# Designing a minibinder against a PadR-like regulator

The target is a PadR-like family transcriptional regulator from Tsukamurella.

Target sequence: MDLVRELLRGAVPVHILHHAAEDGGVYGAWMAEELAHHGYRISPGTLYPLLQRLEDGGLLRSSEHLVDGRVRRVYTATSAGVEELARLRVVINELSGEILDR

Starting minibinder: SVDEFRKELKGMDEYNDMVDLLERIVKDAGLDYLLGDVEEDREGYKKVKKDLPKDDVEDMKRLFKEFIFSALDAVEAARKAQ

Predicted complex (target, then binder):
């Protein structure tokens, strides 16, 4: 079992919310390449439905944009998405303090 | 064989053919952990492709091909570990 891979898999929604809020938006291929840079290759049949689910849940919104000559569905974080990201950061910070603090 | 699968995938242009190939790779190589991905990729593609711009759909095809190449790399690595 590869624990690093399991951790990265569970963190995918956090990565999406982070970039959708901090970088002004994400589109599917961009997010897939970003995750691969961190060592996790995700199938599009998993990634795109996850983006849809986050939008249906009110954490993302999307619209069509022209990006480098191509029409893309770009997702940005909603107010609820930003609030959820803030809650996740608090939890992660508390867990990190417990794990890394001796 | 892994080399035959790679050659097939390199020439593929249709998403559903790629899904069928992944299913064959999983069954042939005993990579049971990918079985859920095969079924979910088939269903996920159907659910989202009608609502995505054409350029995103083309990216889905390219990304799935890359995903399958990664699966084939894993098969080769497992063979060498034996």
């Amino acid at each position: 079992m590869d624990l690093v891979r399991e951790l990265l898999r569970g963190a995918v929604p956090v990565h999406i919310l982070h970039h959708a809020a901090e970088d002004g938006g994400v589109y599917g291929a961009w997010m897939a390449e970003e995750l691969a840079h961190h060592g996790y290759r995700i199938s599009p049949g998993t990634l795109y439905p996850l983006l849809q689910r986050l939008e249906d849940g009110g954490l993302l919104r999307s619209s069509e944009h022209l990006v480098d000559g191509r029409v893309r569905r770009v997702y940005t974080a909603t107010s609820a998405g930003v609030e959820e990201l803030a809650r996740l950061r608090v939890v992660i910070n508390e867990l990190s303090g417990e794990i890394l603090d001796r | 064989s892994v080399d035959e699968f790679r050659k097939e995938l390199k020439g593929m242009d249709e998403y559903n053919d790629m899904v069928d190939l992944l299913e064959r790779i999983v069954k042939d190589a005993g990579l049971d952990y990918l079985l859920g991905d095969v079924e979910e990729d088939r269903e996920g593609y159907k659910k989202v492709k009608k609502d995505l711009p054409k350029d995103d759909v083309e990216d889905m095809k390219r990304l799935f091909k890359e995903f399958i190449f990664s699966a084939l790399d894993a098969v080769e690595a497992a063979r060498k570990a034996q």

The structures and binding effects described here, however plausible, are computed predictions and not measurements.

## Helix 4 and its neighbours in helix 3

Round 1 makes R6K, V48I, F64L and F67Y in the parent, meaning the best binder so far. Predicted affinity: sharply down. In the parent, V48 rests on target Y48 and P49, F64 on target P44, and F67 along target R41, I42 and S43; R6 makes no lasting contact. The variant cannot be placed reliably, so the contacts do not reveal the cause.

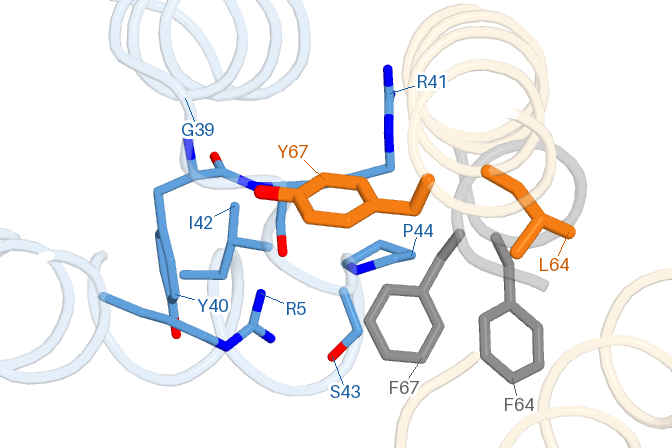
F67Y and F64L overlaid on the parent's pose near target R41 to P44, with old side chains gray, new ones orange and target residues blue. Only one of the repeated predictions is pictured each time, with dashes for its possible hydrogen bonds; some don't hold up in repeat predictions, and the text doesn't count them.

Round 2 combines G44R, D55P, R62Q and F67V, and the variant is expected to bind far less strongly. The parent's D55 lies against target R70 and hydrogen-bonds to the backbone of target V71, while its R62 forms a salt bridge with target E33. No clear binding mode emerges. Proline cannot supply that hydrogen bond, nor glutamine the charge, and arginine may crowd the spot where G44 grazes target G45 and P49.

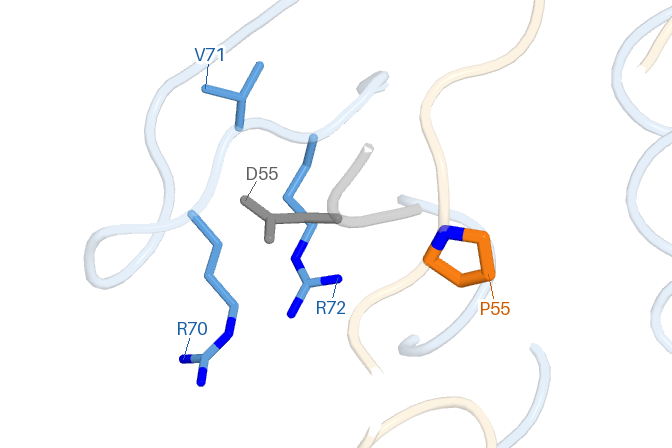
D55P overlaid on the parent's pose beside target R70, V71 and R72.

In round 3, with D51E and D56Y, the predicted strength of binding shrinks greatly. Binder position 51 trades a backbone hydrogen bond to target R73 for a hydrogen bond to target Q52. Y56 still bonds to the backbone of target R73 and reaches target Y48, but gives up the salt bridge to target R72. Binder P53 also loses target E64, V71 and R72, suggesting that the larger side chains unseat the loop.

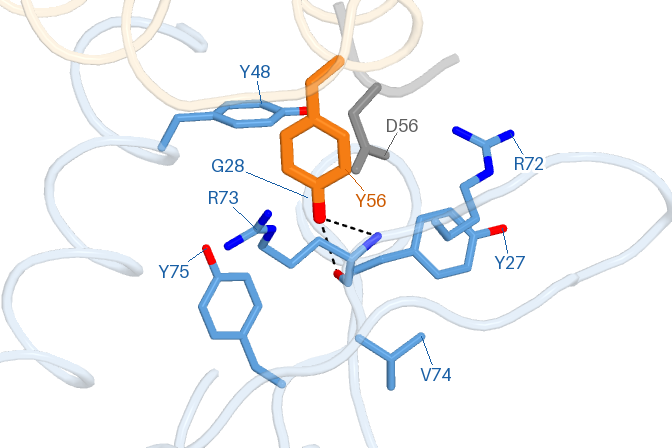
D56Y among target Y48, R72 and R73.

Round 4 brings D56G, D59N, F64M and F67S. Modelled binding trails that of the parent. Binder D56 and D59 both formed salt bridges with target R72, which neutral glycine and asparagine cannot do, and binder R62 now sits near the like charges of target R70 and R72. M64 retains target P44, but S67 covers only target R41. Poorer charge matching and thinner packing may both contribute.

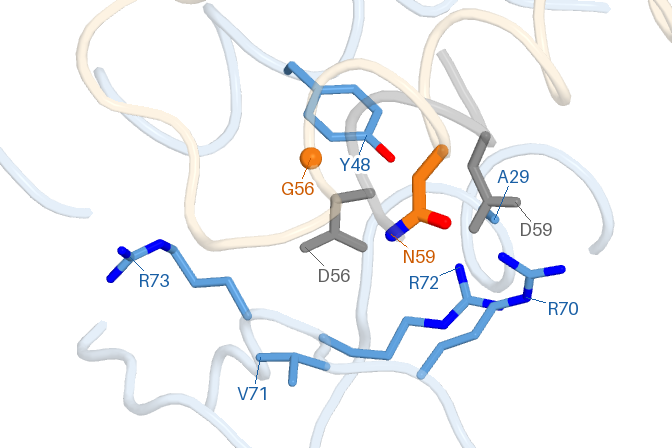
D59N and D56G near target A29, R70, R72 and R73.

Round 5 makes G44V, D55Q, D56L and F67Y. Computed affinity: far lower. The variant has no dependable placement. It removes the acids that lay against target R70 and R72, adds bulk near target G45, and puts a hydroxyl on the ring that covered target R41 to S43. Any of these could be costly.

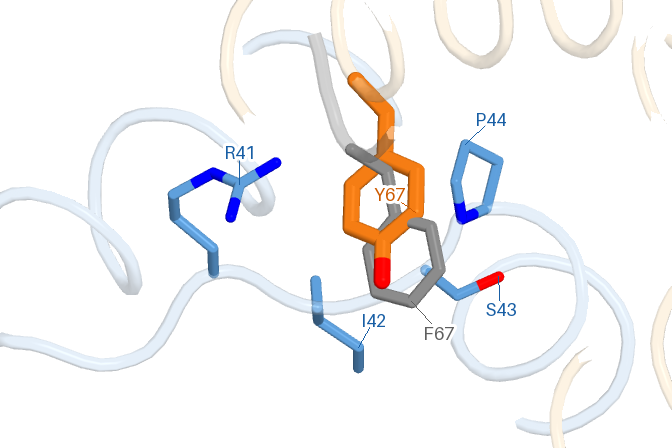
F67Y with target R41, I42, S43 and P44.

The round 6 variant, with D55E, M60L, L63D and F64L, is predicted to bind much less strongly. E55 lets go of target R70 and V71, and L60 keeps target Y48 but loses P44, which binder L64 still touches. Binder L63 had nestled among target A29, A32 and P44, whereas D63 only brushes target Y48. A carboxylate is probably a poor partner for that nonpolar patch.

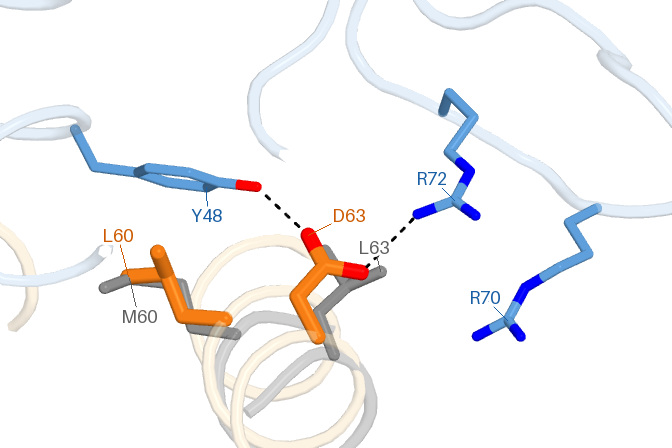
L63D and M60L near target Y48, R70 and R72, with the parent overlaid on the new pose.

For round 7's D55S and L63V variant, the modelled strength of binding shrinks steeply. Both side chains get shorter, and the complex is too uncertain to read. Serine may not reach the backbone of target V71, and valine may underfill the space by target A29, A32 and P44. Valine also suits helices less well than leucine.

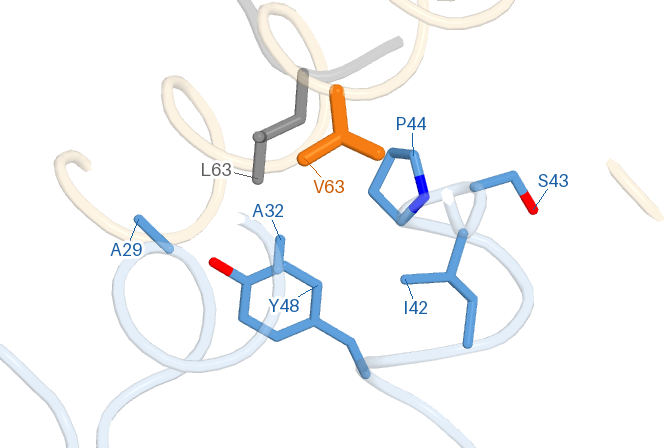
L63V overlaid on the parent's pose among target A29, A32 and P44.

## Charged edges and the nonpolar centre

Round 8 introduces D37E, E40I, R62Y and E66I. Predicted binding falls far behind the parent's. E37 gains a salt bridge to target R5, and position 40 stays marginal, but Y62 and I66 forfeit the bridges to target E33 and R41. Binder D41 also loses its hydrogen bonds to target S43 and G45. The new ion pair apparently cannot repay these losses.

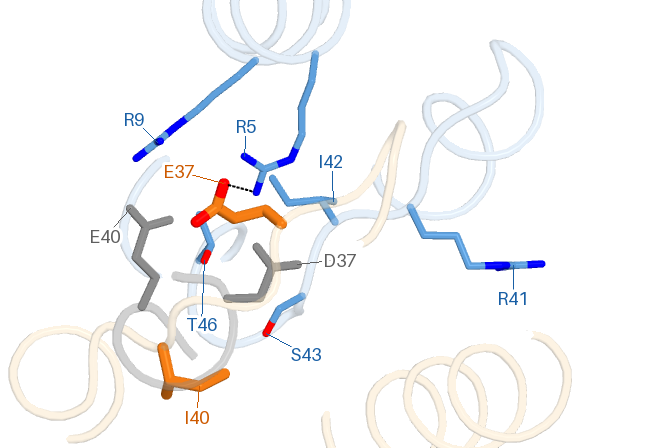
D37E and E40I near target R5, R9, S43 and T46, with the parent overlaid on the new pose.

Round 9 pairs D55L with F67H. Predicted affinity: down by a wide margin. Leucine cannot make the side-chain hydrogen bond to target V71, and histidine offers target R41 to S43 a smaller, more polar ring. With no trustworthy structure for the variant, both explanations remain conjecture.

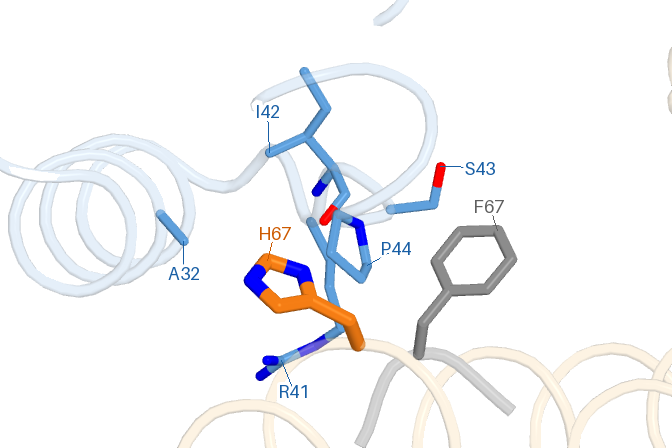
F67H overlaid on the parent's pose beside target R41 to P44.

Round 10's variant, D55E with F67K, is expected to bind far more weakly. Its position on the target is unresolved. Glutamate keeps the charge beside target R70 but changes its reach, while lysine replaces a flat ring with a positive charge that target R41 might repel.

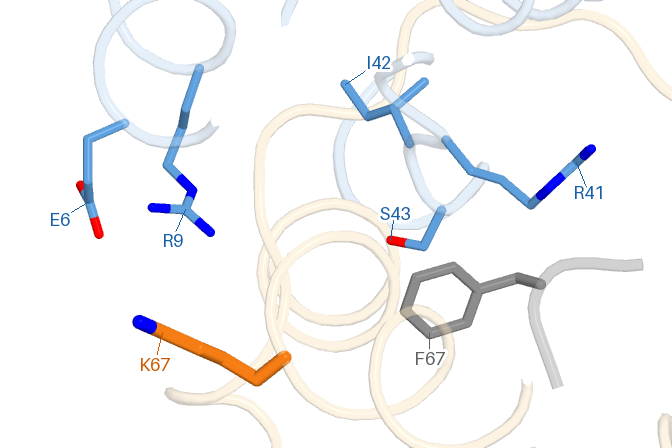
F67K overlaid on the parent's pose near target R9, R41, I42 and S43.

With E40I, V48T, D55L and M60D in round 11, the computed strength of binding drops heavily. The parent's V48 and M60 together cover target P44, Y48 and P49, rings that generally suit hydrophobic partners. Making both binder residues polar could spoil that fit, but acids also disappear at 40 and 55, and no settled pose separates the effects.

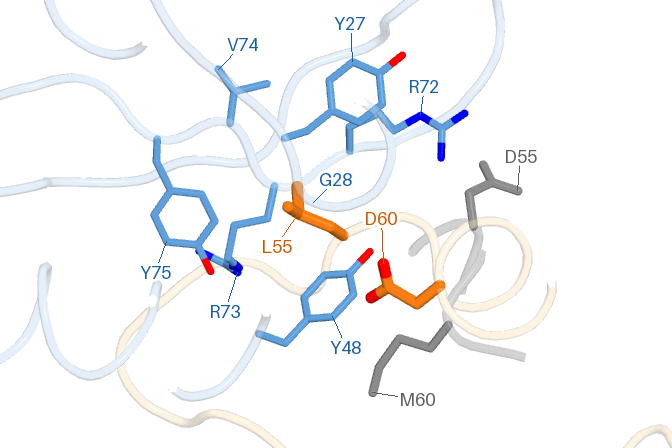
D55L and M60D overlaid on the parent's pose with target Y48, R72 and R73.

Round 12 makes V48L and M60I. Modelled binding trails the parent's badly. Both residues remain hydrophobic, yet the variant finds no convincing seat. Shape may matter around target P44, Y48 and P49: leucine is larger than valine, and branched isoleucine lacks methionine's flexible reach.

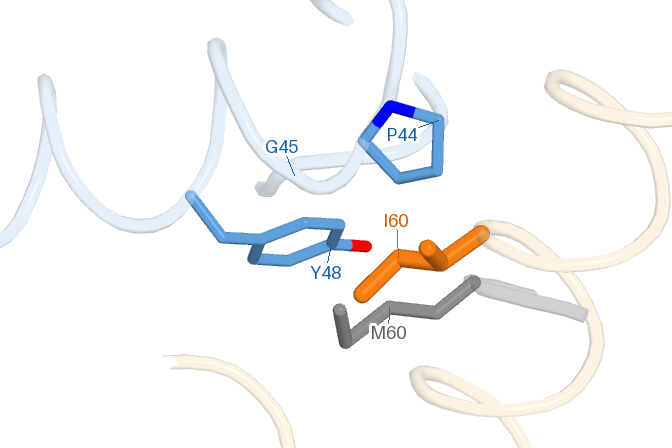
M60I overlaid on the parent's pose by target P44, G45 and Y48.

Round 13 combines L52A, D59Q, M60Y and F67T. Expected affinity: sharply lower. A52 only grazes target Y48, where leucine leaned on both Y48 and R73. Q59 reduces the salt bridge with target R72 to a hydrogen bond, and T67 leaves the target. Y60 gains a hydrogen bond to the backbone of target G45 but loses Y48. New contacts from binder L34 and L35 to target R5 seem too little compensation.

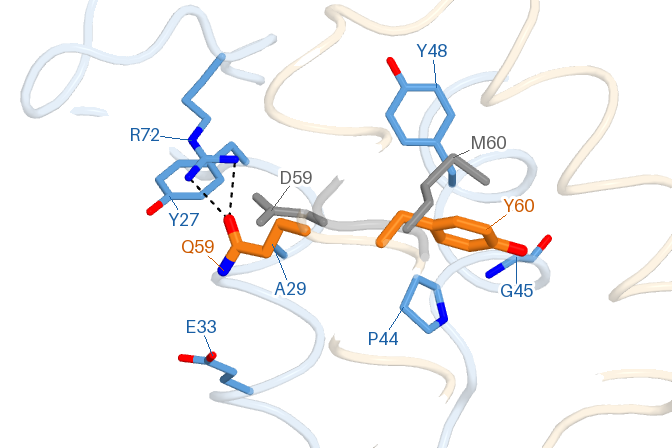
D59Q and M60Y among target A29, P44, G45, Y48 and R72.

In round 14, the Y15S and S70Q variant is predicted to bind much less strongly. The parent's Y15 only skims target P44 and G45, while its S70 hydrogen-bonds to target R41. These modest contacts do not readily explain so large a loss, and the variant's own cannot be determined.

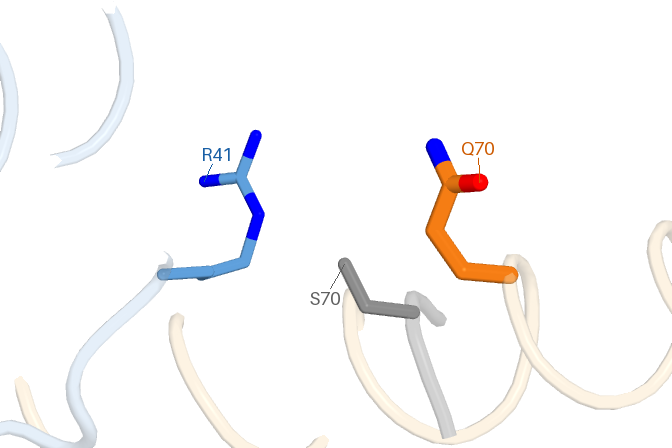
S70Q overlaid on the parent's pose beside target R41.

## The binder loop, the target strand and their surroundings

For round 15's L52N, D55E, D59E and E66K variant, the predicted strength of binding shrinks severely. E59 bridges both target R70 and R72, but N52 hardly reaches target Y48 and R73, E55 loses the bond to target V71, and K66 cannot pair with target R41. The binder shifts, separating its V48 from target P49 and its P53 from target E64. An added salt bridge need not mean a better overall fit.

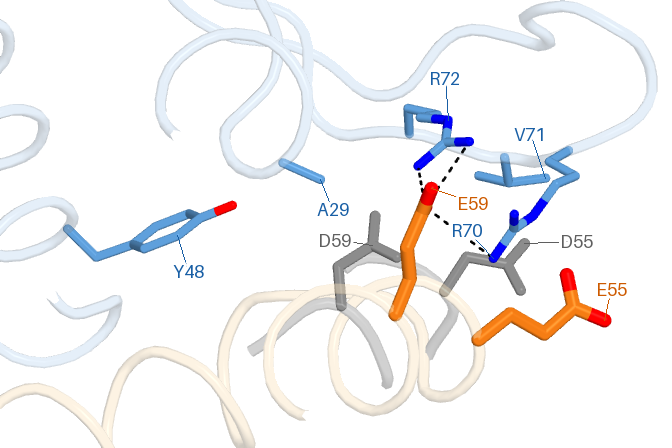
D59E and D55E with target A29, R70, V71 and R72.

Round 16 makes P53L and E66D, still on the starting design. Predicted binding surpasses that of the parent, and both changes are carried forward. L53 touches the same target residues as proline did: E64, V71, R72 and R73. The shorter D66 loses the salt bridge to target R41. Binder L63 gains target Y48, while binder D51, L52 and D56 give up some contact with the target strand. The contacts do not clearly explain the gain, and neither change can be credited alone.

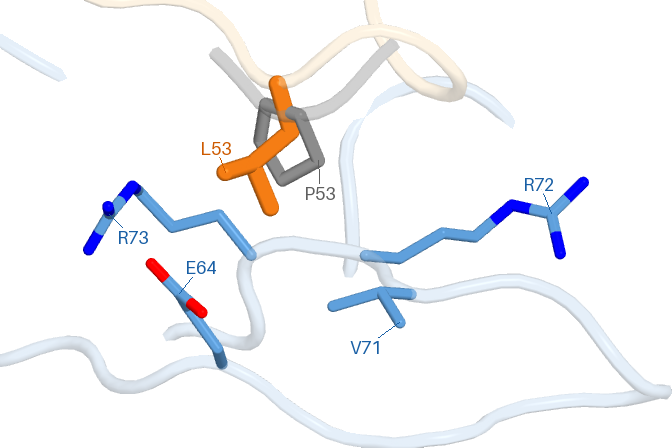
P53L against target E64, V71, R72 and R73.

Round 17 applies L53P and F64L to this new parent. Computed affinity: steeply down. Proline returns to the loop facing the target strand, and a smaller side chain replaces the ring on target P44. The variant cannot be positioned with any certainty, so the reason stays open.

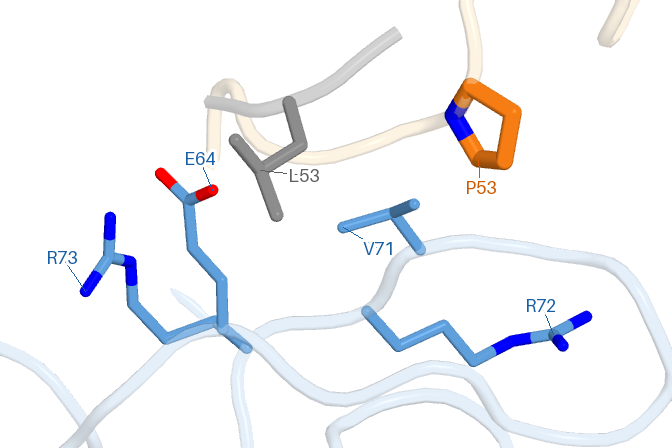
L53P overlaid on the parent's pose by target E64 and V71 to R73.

Round 18's variant carries G44E, M60I, F64L and F67E, and is expected to bind far less strongly. E44 gains a salt bridge to target R53, and I60 retains target P44 and Y48. However, L64 and E67 only brush the target, binder Y15 comes off target P44, and binder V48 comes off target Y48. Loosened central packing probably outweighs the added ion pair.

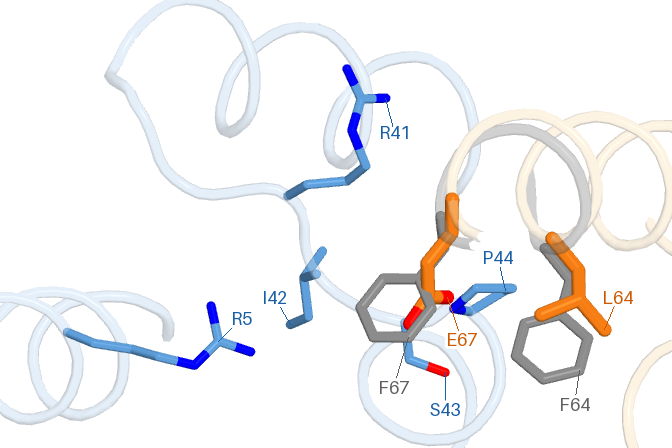
F67E and F64L near target R41, I42, S43 and P44.

In round 19, with K10E, N16D, L53P and F64L, the predicted strength of binding grows, and all four changes are kept. P53 holds target E64, V71 and R72, and L64 stays on target P44. Target R73 passes from binder position 53 to L52, and binder D56 settles against target Y48 and R72.

This variant differs from round 17's only by K10E and N16D, so that pair accounts for the reversal, although neither residue makes a lasting target contact. The added negative charge may complement the arginine-rich site, or may steady the binder's own fold.

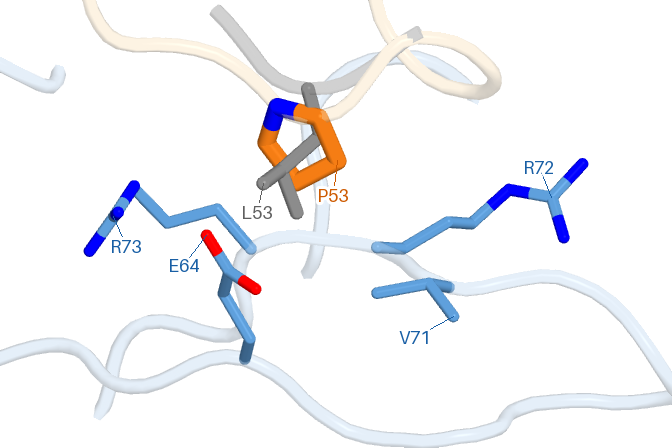
L53P with target E64, V71, R72 and R73.

## The interface as a whole

The best design is that of round 19, predicted to bind far better than the start. It carries K10E, N16D, F64L and E66D, with position 53 back at proline.

Final sequence: SVDEFRKELEGMDEYDDMVDLLERIVKDAGLDYLLGDVEEDREGYKKVKKDLPKDDVEDMKRLLKDFIFSALDAVEAARKAQ

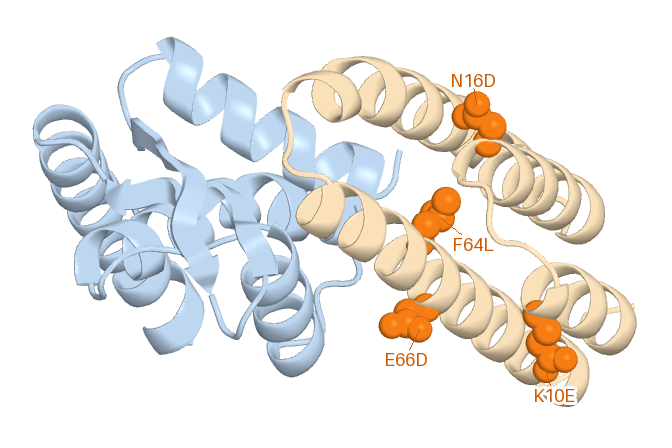
The final complex, with the target pale blue, the binder pale orange, and the side chains of K10E, N16D, F64L and E66D as orange spheres.

The predictions favor a closely fitted hydrophobic centre. Binder V48, L52, M60, L63 and L64 cover the surface around target P44 and Y48, with binder Y15 alongside and F67 lying across target R41 to S43. Position 53 can take proline or leucine, and position 64 leucine or phenylalanine, depending on the rest of the sequence.

Around that centre, they favor acids. Binder D55, D56 and D59 engage target R70 to R73, binder D37 and E40 pair with target R9 (D37 also with R5), and binder D41 hydrogen-bonds to target S43 and G45. Binder R62 supplies the positive partner for target E33. A salt bridge from position 66 appears dispensable, while acids at 10 and 16 help as a pair from outside the interface.

The predictions argue against putting polar or charged side chains into the centre, stripping the acids that face the target strand, or gaining a salt bridge at the expense of packing. Every variant that replaces binder D55, M60 or F67 fares worse, even with similar chemistry, though none of these changes is tested alone.